Redesigning a minibinder against a Microvirga cold-shock protein

The target was a cold-shock protein from Microvirga, a member of a family known for binding single-stranded nucleic acids.

Target sequence: MMTDKVKSYDEAEGFGFIQPDDAGQDVFVNAIAVERAGLSDLVAGQMASFDTFIDRRSGMIAIHDVEAA

The starting point was a helical minibinder of 92 residues: NNEEEEEELAKFLEADELMSKIMKLIRRIMMIIKKAKKKGKGKSKKTKKRIRRLINRMIRYIELFVKRSDDEKKIEFARDTKEVFQRALKRL

The predicted pose of the binder on its target:
């Protein structure tokens, strides 16, 4: 797991983006993972821990699991 | 037709190829939603139809992925993604 700051989360759409403090790319997170962590949403500036994987073909990073930091 | 052709080709794809297609579709759908919100056209009939088509295609890839993968983390991610976008379909 890695710990980073939430950049934004769009509760109305049911998914969001997390930007690590020292990286420029947004990372996709599912509303289901947020709900599973017992959170109603993610607030910009919040620190959270993420379990991720990298899709090697696209180079995109996906969040499997979230925990409040 | 392209949708039927895509579904036939998907039957031969490996799990990691399916995951890549899923991830690319997520990005594409998110970009369409962001662009539509910026222009105030997020609820246009044309935009909703395009989003619905892409979500349905992604769900079919997810269904194939969960059958072919043995990676539990990726399977859970794919199932979560399917549920999130099925909820989005109901709101369109």
């Amino acid at each position: 797991m890695m710990t980073d700051k939430v950049k934004s989360y769009d509760e109305a759409e049911g998914f969001g983006f997390i930007q690590p403090d020292d990286a420029g790319q947004d990372v996709f997170v599912n509303a289901i993972a947020v709900e599973r962590a017992g959170l109603s949403d993610l607030v910009a500036g919040q620190m959270a821990s993420f379990d991720t994987f990298i899709d090697r073909r696209s180079g995109m990073i996906a969040i499997h699991d979230v925990e409040a930091a | 037709n392209n949708e039927e052709e895509e579904e036939e080709l998907a039957k031969f794809l490996e799990a990691d190829e399916l995951m890549s297609k899923i991830m690319k579709l997520i990005r594409r759908i998110m970009m369409i939603i962001k662009k539509a919100k910026k222009k105030g056209k997020g609820k246009s009939k044309k935009t909703k139809k395009r989003i619905r088509r892409l979500i349905n295609r992604m769900i079919r890839y997810i269904e194939l992925f969960v059958k072919r993968s043995d990676d539990e983390k990726k399977i859970e991610f794919a199932r979560d993604t399917k549920e999130v976008f099925q909820r989005a379909l109901k709101r369109l």

The site on the target centered on strands carrying Phe15, Phe17, Phe28, Phe53 and His64. It was bordered by a helix bearing Ile32 and Arg36, a loop with Glu13, and another with Arg56 and Arg57. The binder faced it with helices 1 and 3. All the structures and effects described here came from computation rather than measurement. Each design was made from the running best, initially the starting sequence, and compared with it.

1. The first design had asparagine in place of Asp16 on helix 1 and methionine in place of Lys73 on helix 3. The old residues had formed salt bridges with the target's Arg57 and Asp51 respectively, and the lysine also lay against its His64. The pair was predicted to diminish binding and was dropped. No reliable pose emerged, leaving the cause open.

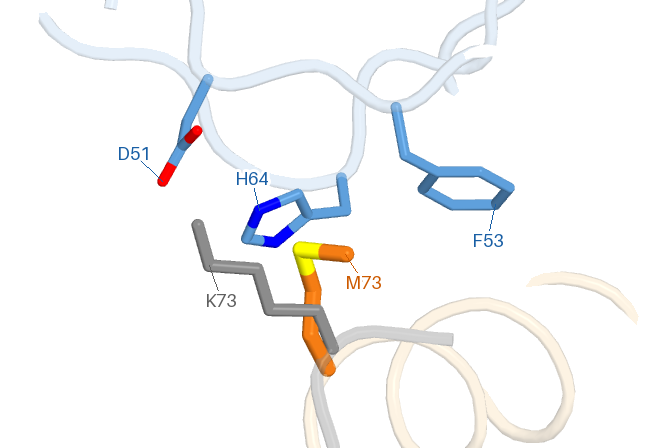
Methionine in place of Lys73 near Asp51, Phe53 and His64, with the old side chain gray, the new one orange and target residues blue. These views use one predicted model apiece and draw its polar contacts as dashes; the text goes by what most predictions agree on, which may be fewer bonds.

2. Tryptophan in place of Asp16, the partner of the target's Arg57, came with serine in place of Arg91, which had hydrogen-bonded to the target's backbone at Ala12 and Glu13. This was computed to be unfavorable and was set aside. The binder could not be placed with confidence, so neither change could be singled out.

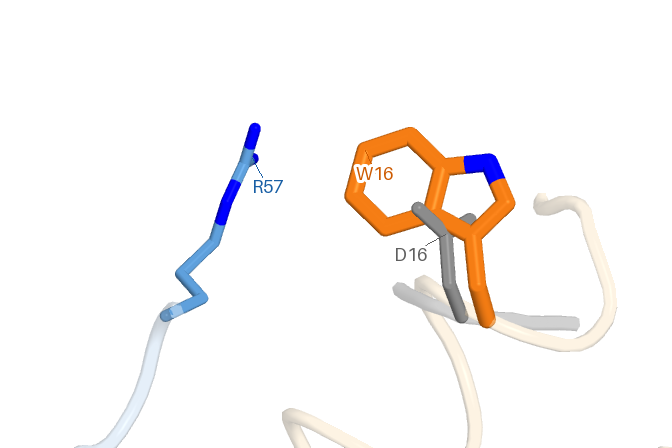
Tryptophan in place of Asp16, beside the target's Arg57.

3. Next came alanine in place of Lys24, which only grazed the target's Ser58 and Met60, and tyrosine in place of Asp80, which touched its Asn30 and Ile32 and paired with Arg36. Predicted binding diminished sharply, and both were discarded. The pose was uncertain, but losing the acid beside Arg36 was a plausible cause.

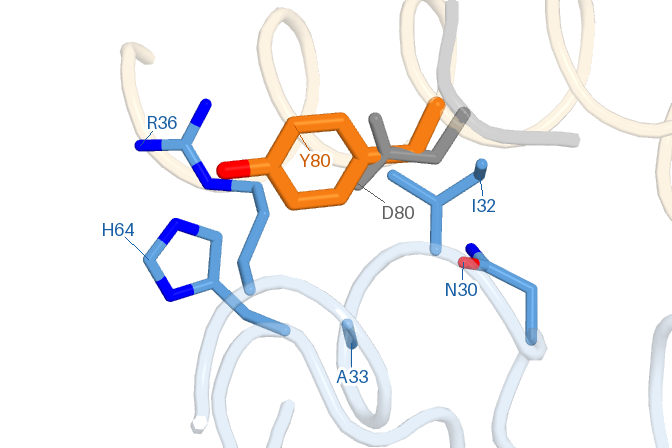
Tyrosine in place of Asp80, near the target's Asn30, Ile32 and Arg36.

4. This design put glutamine in place of Ser20, which rested on the target's Arg57, and phenylalanine in place of Glu83, which rested on its Ile32. The combination was computed to be unfavorable, and the starting design stayed. Both side chains grew, so crowding was conceivable, though there was no dependable pose to check.

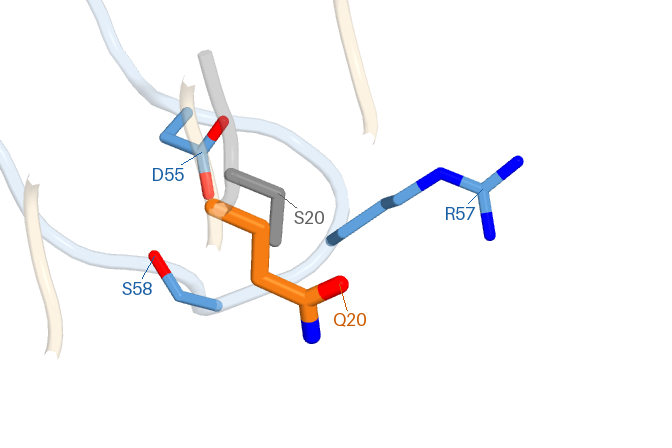
Glutamine in place of Ser20, with the target's Asp55, Arg57 and Ser58.

5. Tryptophan in place of Lys37 was combined with methionine in place of Phe77. The lysine had paired with the target's Asp10 and Glu13, while the ring sat among its Phe28, Phe53, Ala62 and Ile63. The changes were predicted to diminish binding greatly and were not kept. With no trustworthy pose, either the missing charge or the missing ring could have been responsible.

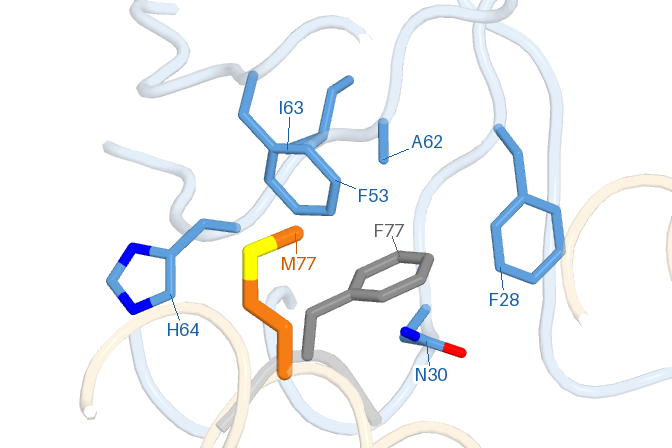
Methionine in place of Phe77, laid onto the earlier design's pose among the target's Phe28, Phe53, Ala62 and Ile63.

6. Neighbors on helix 3 changed together: isoleucine in place of Lys73, which contacted the target's Asp51 and His64, and glutamine in place of Lys74, which lay on its Phe53. The result was computed to be favorable and became the running best. The new residues still touched His64 and Phe53, although the Asp51 salt bridge was gone. Elsewhere, the binder's Arg91 gained a salt bridge with Glu13, while its Glu76 left His64 and its Phe85 left Phe15. Uncharged side chains may have suited this aromatic edge better than two lysines.

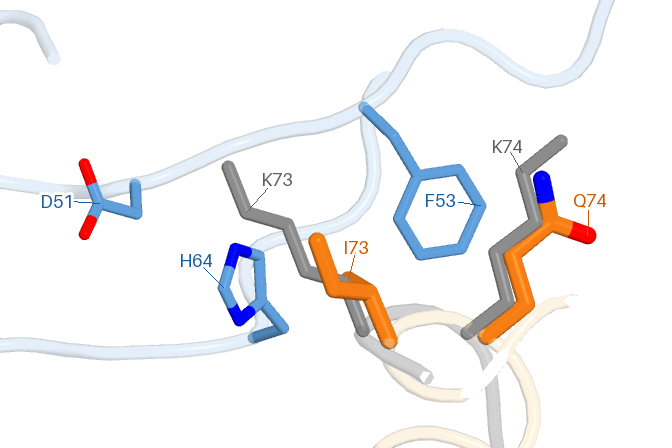
Isoleucine in place of Lys73 and glutamine in place of Lys74, near the target's Asp51, Phe53 and His64.

7. Histidine in place of Met23, which packed against the target's Asp55, Met60 and Ala62, accompanied isoleucine in place of Val84, which touched its Asn30. This was computed to be strongly unfavorable and was abandoned. No convincing pose was found. A polar ring may have fitted poorly against Met60, or the larger isoleucine may have lacked room.

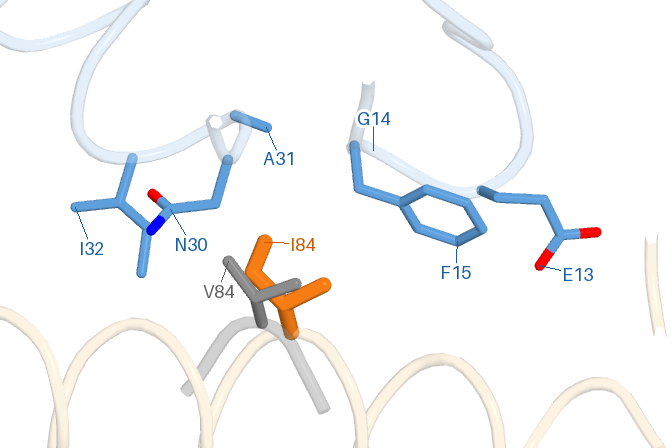
Isoleucine in place of Val84, near the target's Phe15, Asn30 and Ile32.

8. The next design had arginine in place of Glu76, a salt-bridge partner of the target's Arg36, and isoleucine in place of Ala88, which had no steady contact. It was predicted to boost binding, and both changes were carried forward. The new arginine paired with the target's Asp65 and lay against Arg36 despite their like charges. The isoleucine reached its Phe15, while the binder's Phe77 lost touch with Phe28. The new ion pair and added hydrophobic cover probably outweighed the repulsion.

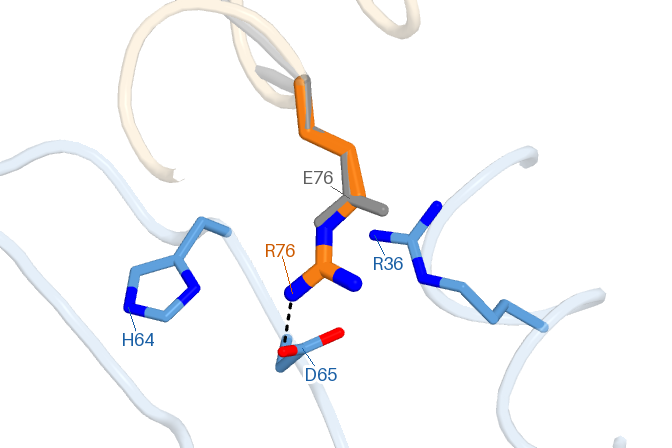
Arginine in place of Glu76, with the target's Arg36, His64 and Asp65.

9. Valine in place of Ser20, next to the target's Arg57, was tried with histidine in place of Gln74, next to its Phe53. Binding was predicted to diminish, so the running best stood. Valine touched Arg57 and Ser58, histidine stayed on Phe53, and the binder's Phe77 lost contact with Ile63. Position 20 may have needed its hydroxyl beside this polar loop, though the histidine could equally have mattered.

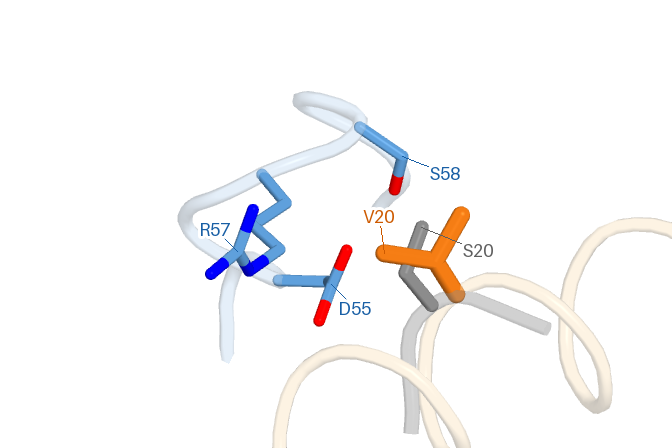
Valine in place of Ser20, near the target's Asp55, Arg57 and Ser58.

10. Helix 1 received aspartate in place of Leu13, which had no steady contact, and serine in place of Met30, which lay across the target's Phe15, Phe17 and Phe28. The pair was computed to be favorable and was adopted. The aspartate formed a salt bridge and a backbone hydrogen bond with the target's Arg57, and the serine still touched Phe15 and Phe28. The binder's Ile33 now packed against Glu13, while its Arg91 no longer did. The extra grip on Arg57 was a likely contributor, although the changes were not separated.

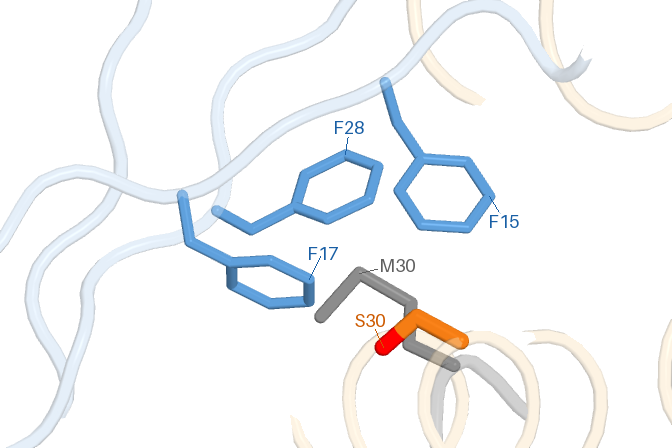
Serine in place of Met30, facing the target's Phe15, Phe17 and Phe28.

11. Leucine in place of Ile73, which touched the target's His64, came with tyrosine in place of Phe85, which touched its Phe28. These changes were predicted to diminish binding steeply and were rejected. Both residues kept their partners, so the contacts did not explain the drop.

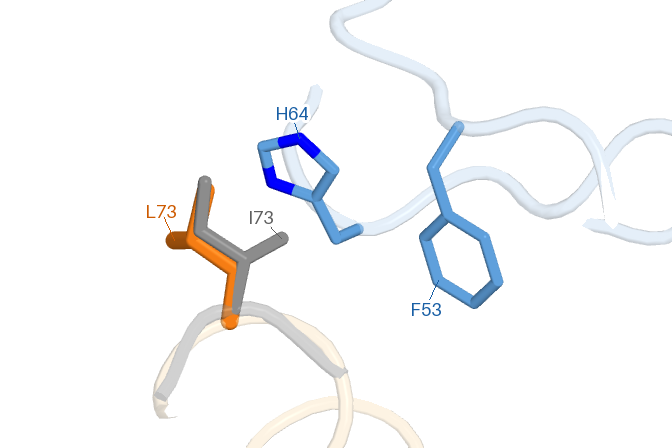
Leucine in place of Ile73, beside the target's Phe53 and His64.

12. This design had tyrosine in place of Phe77, then lying against the target's Phe53, Ala62, Ile63 and His64, and glycine in place of Asp80, which touched its Ile32 and paired with Arg36. The computed effect was highly unfavorable, and the design was dropped. Tyrosine preserved the ring's contacts, whereas glycine lost the salt bridge and scarcely reached Ile32. Suspicion fell on the glycine, which also tends to destabilize helices, especially since replacing Asp80 had accompanied a large drop in design 3.

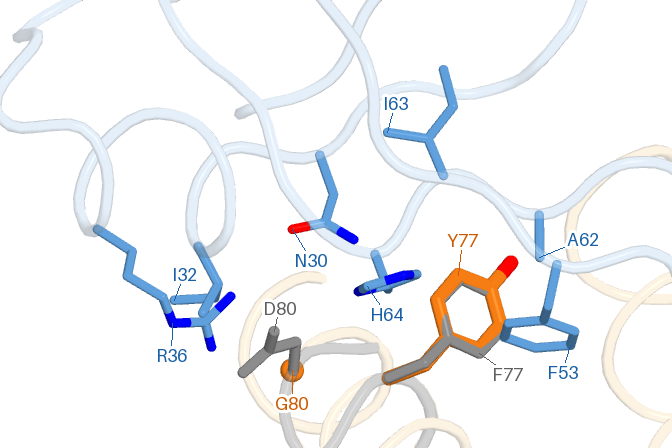
Tyrosine in place of Phe77 and glycine in place of Asp80, with the target's Ile32, Arg36, Phe53 and His64.

13. Serine in place of Asp16 was joined by phenylalanine in place of Arg76. The aspartate now paired with the target's Arg56 and lay on Arg57, while the arginine paired with its Asp65 and lay on Arg36. Predicted binding diminished greatly, and neither change survived. Serine hydrogen-bonded to Arg57 and phenylalanine packed on Arg36, but both salt bridges vanished. The binder's Ser30 left Phe28, and its Phe77 traded Ile63 for Phe28. Losing the link to Asp65 may have been the greater cost.

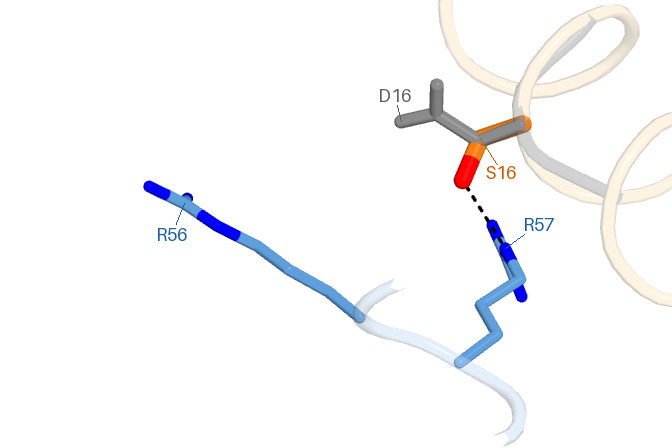
Serine in place of Asp16, near the target's Arg56 and Arg57.

14. Aspartate in place of Glu17, which paired with the target's Arg57, was tested with glutamine in place of Lys43, a loop residue paired with its Glu13. Predicted binding was essentially unchanged, and the running best remained. The shorter acid kept its salt bridge, while glutamine made no steady contact, suggesting that the loop's ion pair contributed little.

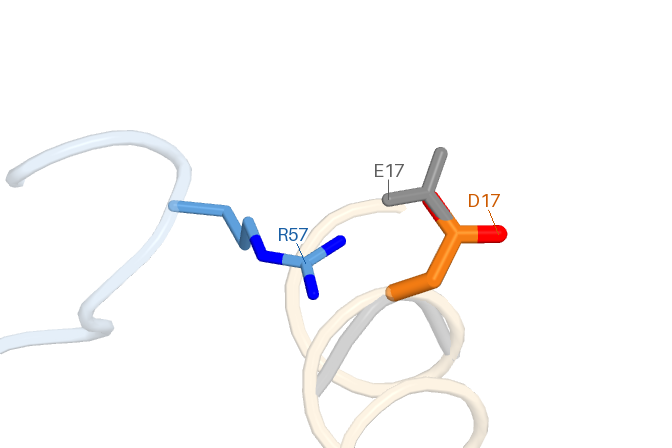
Aspartate in place of Glu17, beside the target's Arg57.

15. Three changes came together: lysine in place of Glu17, leucine in place of Met23 and valine in place of Thr81. The glutamate had paired with the target's Arg57, the methionine touched its Asp55, Met60 and Ala62, and the threonine had no steady partner. The set was predicted to boost binding and became the running best. Lysine lay against the like-charged Arg57, leucine kept Asp55 and Met60, and valine just brushed Phe28. The binder's Ser20 moved from Arg57 to a hydrogen bond with Asp55, its Asp13 lost the backbone bond to Arg57, and its Asp16 lost the Arg56 salt bridge. A better seating against Asp55 and Met60 may have offset these losses, but no single change could be credited.

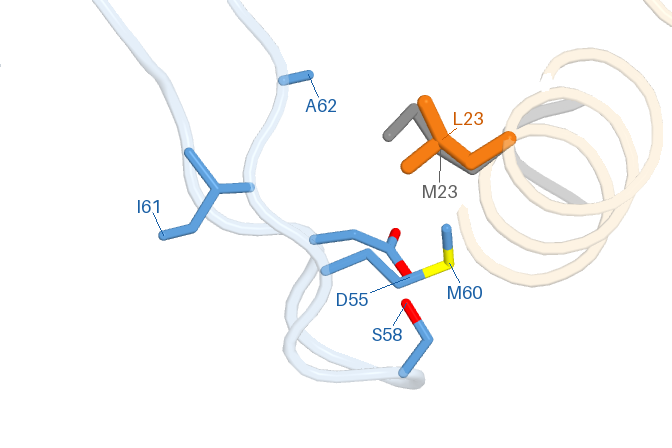
Leucine in place of Met23, near the target's Asp55, Met60 and Ala62.

16. Threonine in place of Ser20, which hydrogen-bonded to the target's Asp55, was combined with tyrosine in place of Phe77, which packed against its Phe53, Ala62, Ile63 and His64. This was computed to be favorable, and both were retained. All those contacts persisted, and the binder's Asp16 regained its salt bridge with Arg56. Threonine offers branching like valine's while keeping a hydroxyl, which may have helped. Tyrosine's presence here further implicated the glycine in design 12.

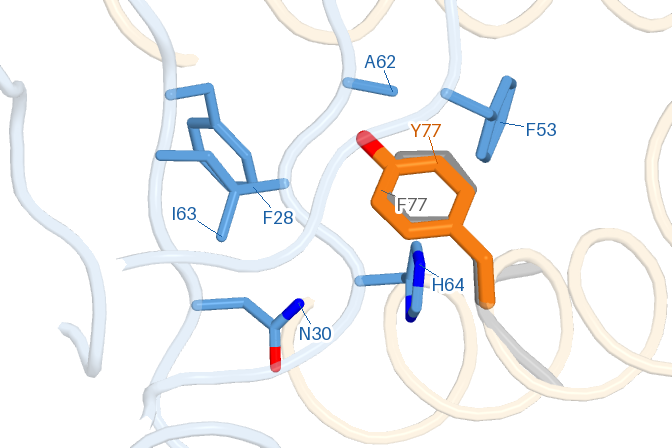
Tyrosine in place of Phe77, among the target's Phe53, Ala62, Ile63 and His64.

17. Glutamine in place of Asp16, which contacted the target's Arg56 and Arg57, came with valine in place of Ile26, which rested on its Phe28. The computed effect was about neutral, so the running best was kept. Valine still reached Phe28, whereas glutamine only grazed Asp55 and Arg57. The charge at position 16 therefore seemed dispensable here, perhaps because the binder's Asp13 also served that loop.

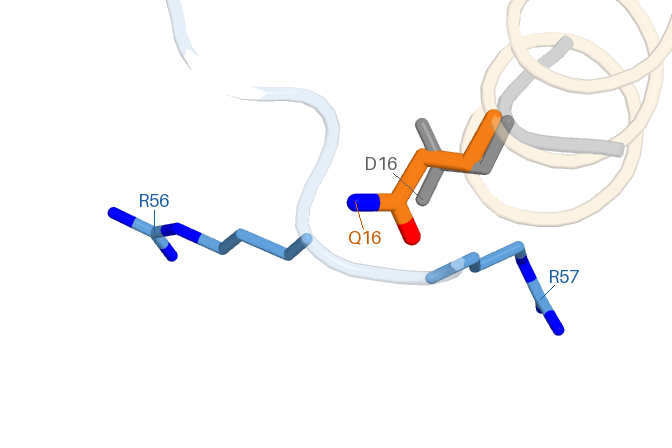
Glutamine in place of Asp16, with the target's Arg56 and Arg57.

18. This design had glutamate in place of Asp16, the partner of the target's Arg56 and Arg57, and glutamate in place of Gln74, which lay on its Phe53. Binding was predicted to stay about level, and neither change was adopted. The longer acid at position 16 formed salt bridges with both arginines, and position 74 stayed on Phe53. An extra ion pair on this loop apparently added little, unless the other change masked it.

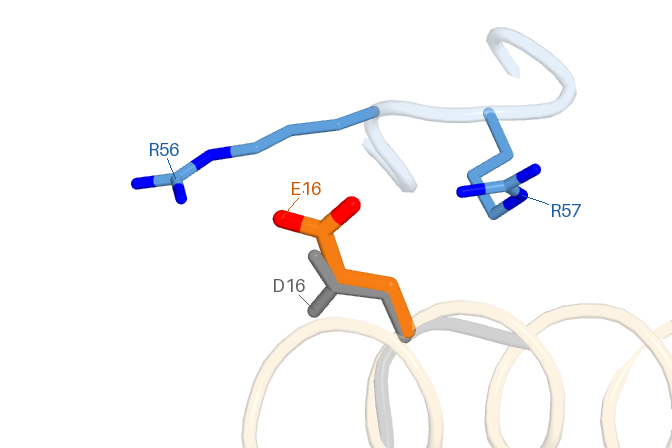
Glutamate in place of Asp16, facing the target's Arg56 and Arg57.

The best design overall was design 16, which combined the changes from designs 6, 8, 10, 15 and 16. It was predicted to bind far better than the start, with a confidently modelled interface.

Final sequence: NNEEEEEELAKFDEADKLMTKILKLIRRISMIIKKAKKKGKGKSKKTKKRIRRLINRMIRYIELFVKRSDDEIQIRYARDVKEVFQRILKRL

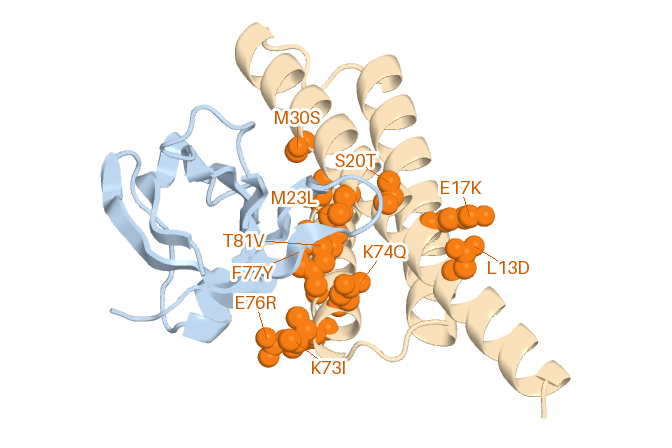
The final complex, with the target pale blue, the binder pale orange and side chains that differ from the start shown as orange spheres.

The predictions favored a binder that covered the target's aromatic strands with mostly hydrophobic side chains. A ring at binder position 77 lay against Phe53 and His64, flanked by Ile73 and Gln74. The binder's Ile26 and Phe85 covered Phe28, its Ile33 and Ile88 covered Phe15, and its Leu23 met Met60. A small serine sufficed at position 30.

Around that center, the predictions favored well-placed polar partners: on the binder, Asp80 for the target's Arg36, Arg76 for Asp65, Asp13 for Arg57, and a hydroxyl at position 20 for Asp55. The binder's Lys37 and Arg91 supplied positive charge near Glu13. Salt bridges from positions 16, 17 and 43 appeared less important.

The predictions argued against removing the acid at binder position 80, the ring at 77, the arginine at 76 or the hydroxyl at 20. Histidine at 23, and leucine at 73 together with tyrosine at 85, also came with large predicted losses. Because every change was made alongside another, these preferences remained inferences from combinations.